Phosphoribosylaminoimidazole-succinocarboxamide synthase from Thermotoga petrophila, an enzyme of purine biosynthesis, was the target of an 86-residue minibinder.

Target sequence: MNYEGKTKIVKVTDDYALLEFKDDITAGDGLKHDVLTGKGSICAETTAILMKYLSEKGIKTHLVEYIPPRTLKVIPLKMFPLEVVVRLKKAGSFVRRYGGVEGEDLPVPLVEFFIKDDERHDPMVCVDHLEILGIATREQAEKMKEAAVKATLALKEFFERANFELWDIKYEFGLDKDGNVVLGDEISPDTFRLRKKGEIFDKDVYRRDLGDPLKKYREVLELCRSLNSQ

Starting binder sequence: MTLEELIEAAEELLVKVEEAEEEVDPGYPDAERFEMLKDAVEYFIRKYRKLARSGDYGEEDVAFAKAHLDIQISAYVRIYNRYFNQ

The site centered on a target loop and strand running from Gly28 to Val35, with Arg96, His121 and Asp209 nearby. The binder met it with its second and third helices. All structures and binding effects described here were computed, and none was measured. Each step edited the parent sequence, meaning the best design up to that point.

Step 1 made R82K in helix 3, where the arginine had only grazed target Glu119, Arg120 and His121. The edit tended to worsen predicted binding and was dropped. The lysine gained a hydrogen bond to the backbone of target Glu119, so the contacts did not explain the decline.

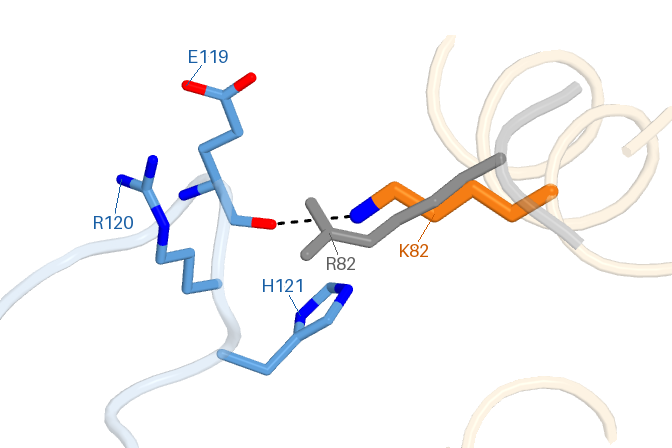
R82K beside target Glu119, Arg120 and His121, with the old side chain gray, the new one orange and target residues blue. These views use one predicted model apiece and draw its polar contacts as dashes; only those that persist from model to model count as bonds in the text.

Step 2 made I73A at a helix 3 position with no lasting target contact. Predicted binding remained about the same, and the parent sequence stood. Alanine likewise made no consistent contact, suggesting that this position lay outside the interface.

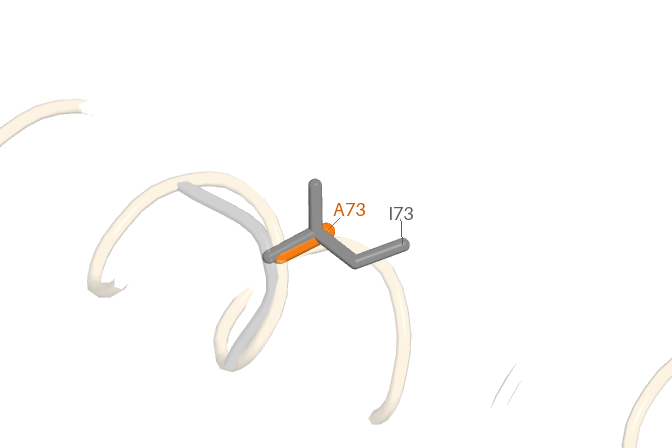
I73A, with no target residue near enough to be drawn.

Step 3 made E32Y in helix 2, replacing a glutamate that formed a salt bridge with target Arg96. In the model, the edit seemed to favor complex formation, and it was kept. The tyrosine rested against the same arginine, and its aromatic ring may have offered a useful surface for that long side chain with its flat, charged tip.

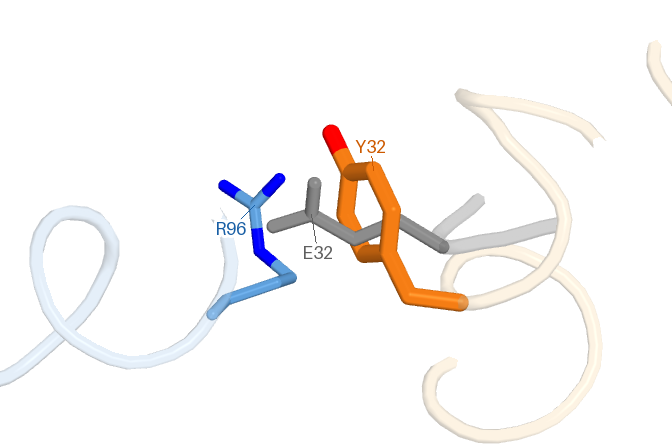
E32Y beside target Arg96.

Step 4 paired R33H with H68Q. Binder Arg33 had formed a salt bridge with target Asp29 and a hydrogen bond with His121. Binder His68 had lain along target Leu31 to His33, hydrogen bonding to the backbone of Gly30 and Leu31. With both edits in place, the binder was expected to bind about as well as before, and neither was kept. The new histidine still touched target His121 and the glutamine preserved both backbone bonds, which may explain the tolerance.

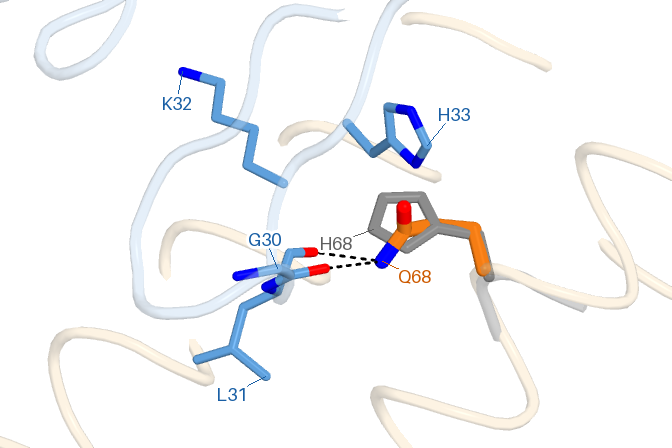
H68Q beside target Gly30, Leu31, Lys32 and His33.

Step 5 combined I71N and Q72K in helix 3. The isoleucine had brushed target Gly30, and the glutamine had hydrogen bonded to the backbone of target Leu31. The pair appeared highly unfavorable to modelled binding and was discarded. Lysine retained the bond, but binder His68 lost its bonds to the target backbone. Disturbing this neighbor may have been costly, though neither edit could be singled out.

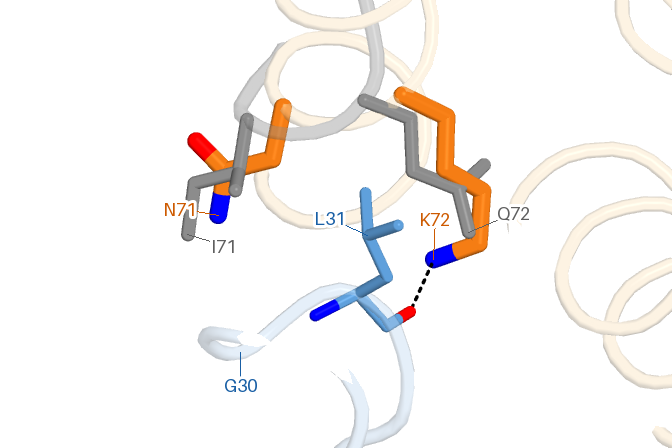
Q72K and I71N beside target Gly30 and Leu31.

Step 6 made Y32E, M36E and Y43S along helix 2. Binder Tyr32 had touched target Arg96, and binder Met36 had touched target Gly28. Binder Tyr43 had rested against target Lys32, Asp34 and Asp209, with a hydrogen bond to Asp34. Predicted target engagement was greatly reduced, and the parent sequence stayed. All three new side chains made only marginal contact, and binder Leu37 came away from target Leu31. Serine was probably too short to replace the tyrosine, although its effect was not isolated.

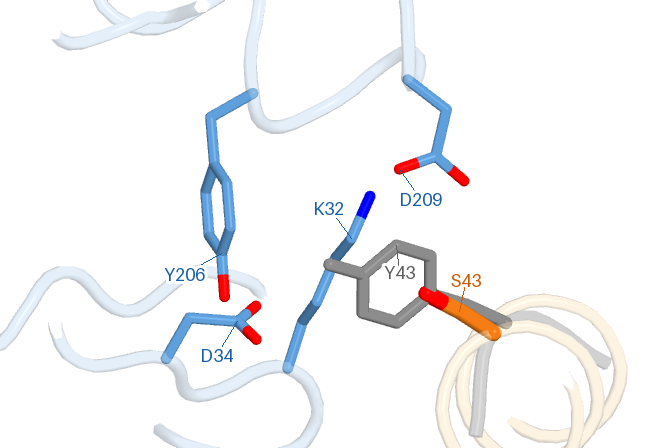
Y43S beside target Lys32, Asp34, Tyr206 and Asp209.

Step 7 applied Y32D, M36G and Y43R to the same residues, which in the parent sequence faced target Arg96, Gly28 and the patch around Asp34. The set sharply worsened computed binding and was dropped. No reliable bound arrangement emerged, so contacts could not explain the result. Losing two aromatic rings and placing flexible glycine in a helix could both have contributed.

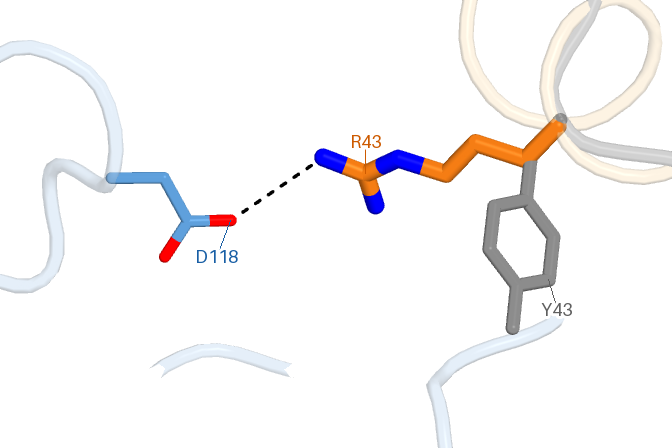
Y43R near target Asp118, with the previous binder overlaid on the new pose.

Step 8 made M36E alone, replacing the methionine that lay against target Gly28. Relative to the parent sequence, predicted binding improved, and the edit was carried forward. The glutamate packed against target Leu31 without forming a salt bridge, so the benefit may have come from its carbon stem meeting the leucine. This suggested that the loss in step 6 depended on the accompanying edits.

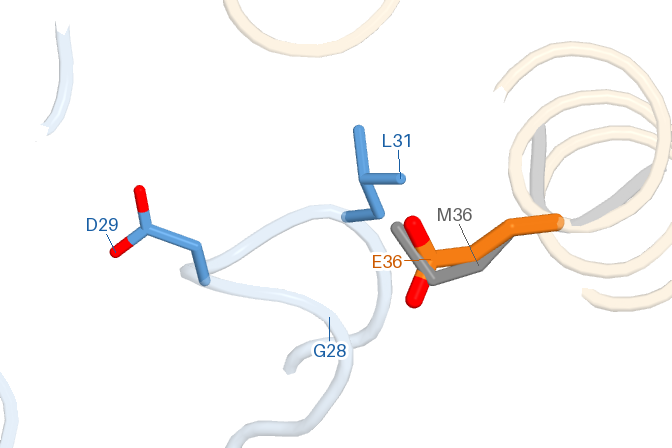
M36E beside target Gly28, Asp29 and Leu31.

Step 9 combined Y32K, R33E and F64S. The tyrosine had contacted target Arg96, the arginine had hydrogen bonded to target His121, and the helix 3 phenylalanine had covered target His33 and Val35. The edits seemed to strongly disfavor complex formation in the model and were rejected. The binder could not be placed with confidence. Charge repulsion from target Arg96, lost hydrogen bonds and lost aromatic packing were all possible causes.

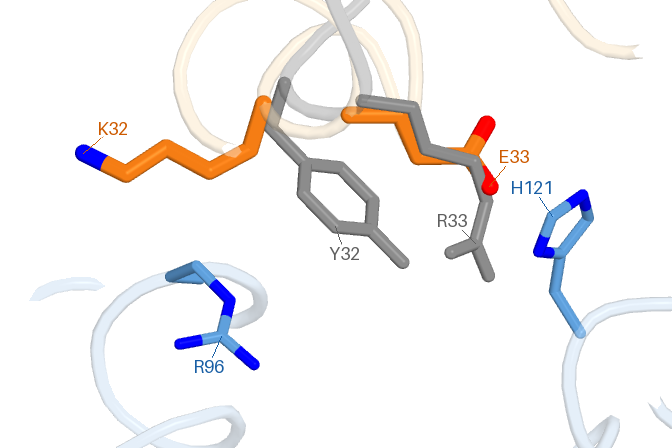
R33E and Y32K with target Arg96 and His121.

Step 10 paired Y32E with H68Q. The tyrosine had leaned on target Arg96, while the histidine had lined the target strand and bonded to its backbone at Leu31. With these edits, the binder was expected to bind better, and both were kept. Glutamate restored the salt bridge while still packing against the arginine, and glutamine hydrogen bonded to the backbone of target Gly30, Leu31 and His33. Both edits had appeared in discarded sets, so their value probably depended on the surrounding sequence.

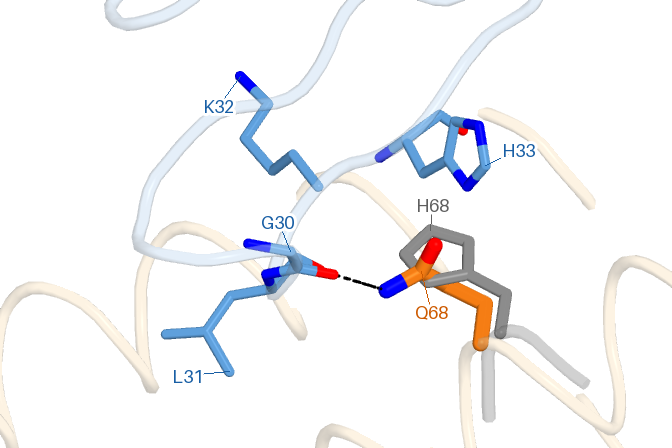
H68Q alongside target Gly30 through His33.

Step 11 made E32Q, Q68Y and I71Q. The glutamate had paired with target Arg96, the glutamine had held those backbone bonds, and the isoleucine had rested on target Leu31. The combination appeared very unfavorable to predicted binding and was set aside. With no trustworthy pose, the cause was uncertain, though the edits removed the charge facing the arginine and may have crowded the target strand.

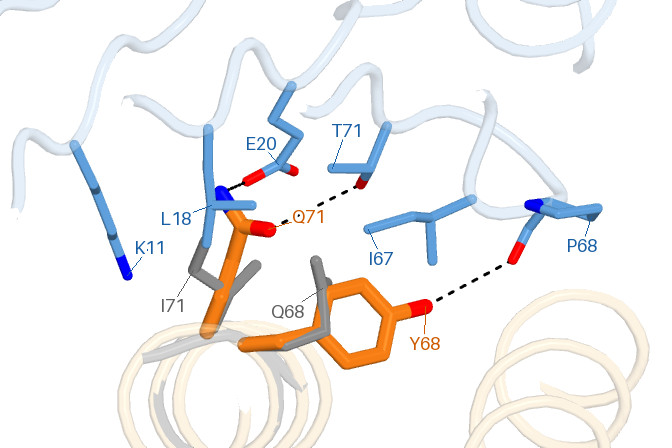
Q68Y and I71Q near target Lys11, Leu18, Glu20, Ile67, Pro68 and Thr71, with the previous binder overlaid on the new pose.

Step 12 made E32D, Q68V and I71N, again replacing the partners of target Arg96, the target backbone and target Leu31. Modelled engagement was slightly improved, and all three entered the parent sequence. Aspartate kept the salt bridge. Valine gave up the backbone bonds and packed against target His33, while asparagine bonded to the backbone of target Asp29 and Gly30. The job of holding the backbone seemed to have passed from binder position 68 to 71, a role asparagine had not taken in step 5.

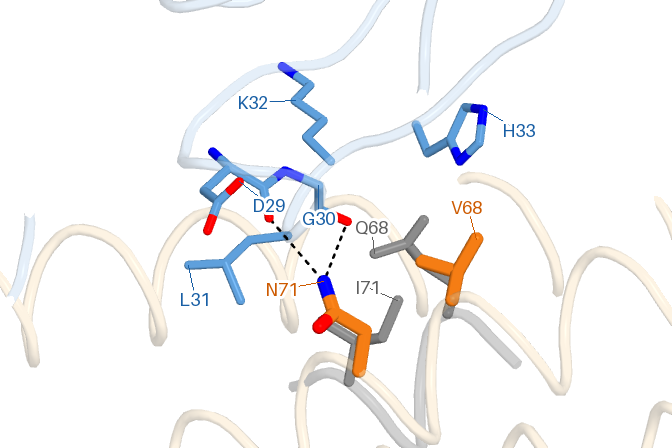
Q68V and I71N beside target Asp29 through His33.

Step 13 made L37I in helix 2, where the leucine had touched target Leu31. The edit tended to weaken predicted binding slightly and was not kept. Isoleucine maintained that contact, but binder Arg33 lost its hydrogen bond to target His121, and binder Tyr43 its packing against target Asp34. Branching nearer the backbone may have nudged the helix.

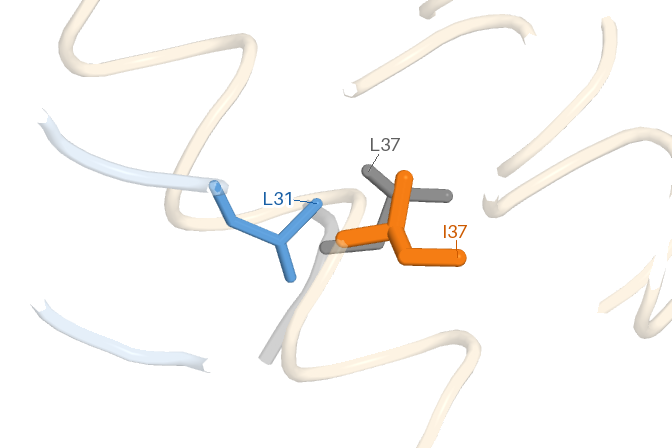
L37I beside target Leu31.

Step 14 made A40M, one turn along the helix, where alanine had also met target Leu31. Computed binding deteriorated, and the alanine stayed. Methionine reached both Leu31 and Lys32 of the target, but binder Glu36 lost its packing against the leucine, as did binder Tyr43 and Phe64 against target Asp34. The larger side chain probably displaced its neighbors.

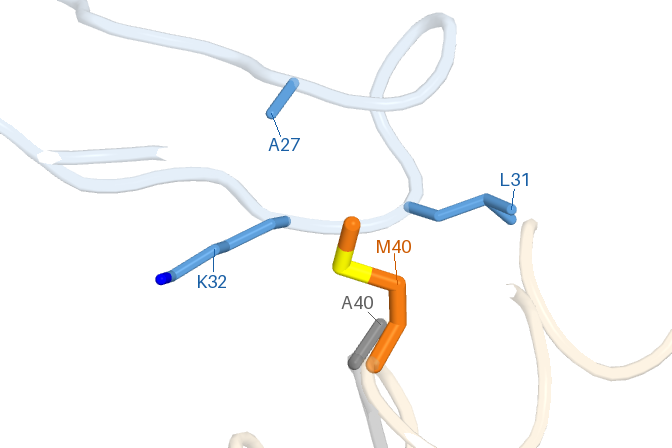
A40M beside target Ala27, Leu31 and Lys32.

Step 15 combined D32E, F64R and N71F. The aspartate had paired with target Arg96, the phenylalanine had covered target His33 to Val35, and the asparagine had bonded to the target loop backbone. The set was predicted to disfavor complex formation and was dropped. Glutamate scarcely reached target Arg96, the new arginine still touched target His33 and Val35, and the new phenylalanine lay against target Asp29 to Leu31. Packing may not have made up for the lost polar bonds, though no edit was tested alone.

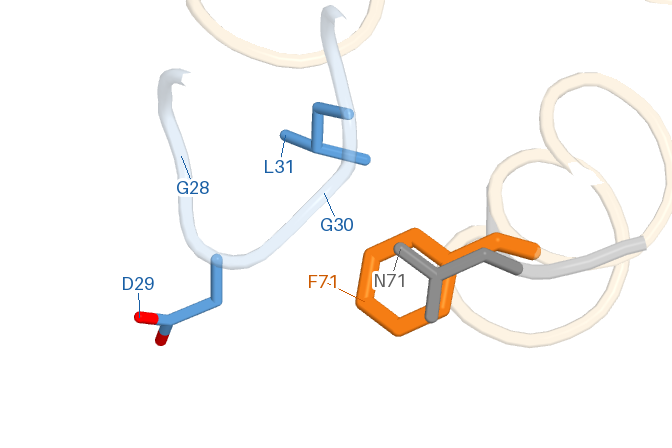
N71F beside target Gly28, Asp29, Gly30 and Leu31.

The best design was therefore that of step 12. It differed from the start by E32D, M36E, H68V and I71N, and was predicted to bind far better, with a confidently modelled interface.

Final binder sequence: MTLEELIEAAEELLVKVEEAEEEVDPGYPDADRFEELKDAVEYFIRKYRKLARSGDYGEEDVAFAKAVLDNQISAYVRIYNRYFNQ

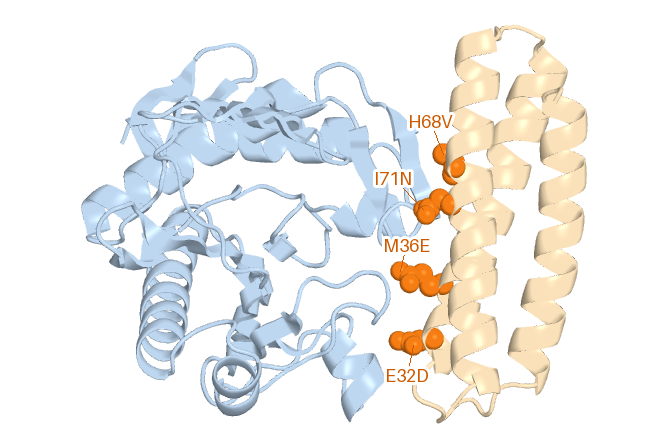
The final complex, with the target pale blue, the binder pale orange and side chains that differ from the start as orange spheres.

Overall, the predictions favored a binder that surrounded target Leu31 using its own Glu36, Leu37 and a small Ala40. Aromatic binder residues Tyr43 and Phe64 covered the adjoining target strand. Neutral amides suited the exposed target backbone, supplied by binder Gln72 together with either Gln68 or, in the slightly preferred design, Asn71 beside Val68. Around this core, the favored binder placed an acidic residue at position 32 against target Arg96, although tyrosine had also served. Binder Arg46 and Lys47, never edited, paired with target Asp209 and Asp34, while binder Arg33 and Arg82 held target His121.

The predictions argued against methionine at binder position 40, lysine at 82 and, mildly, isoleucine at 37. They also disfavored every set that removed the binder's rings at 43 or 64, or introduced Lys72 or Tyr68, although those edits were never tested singly.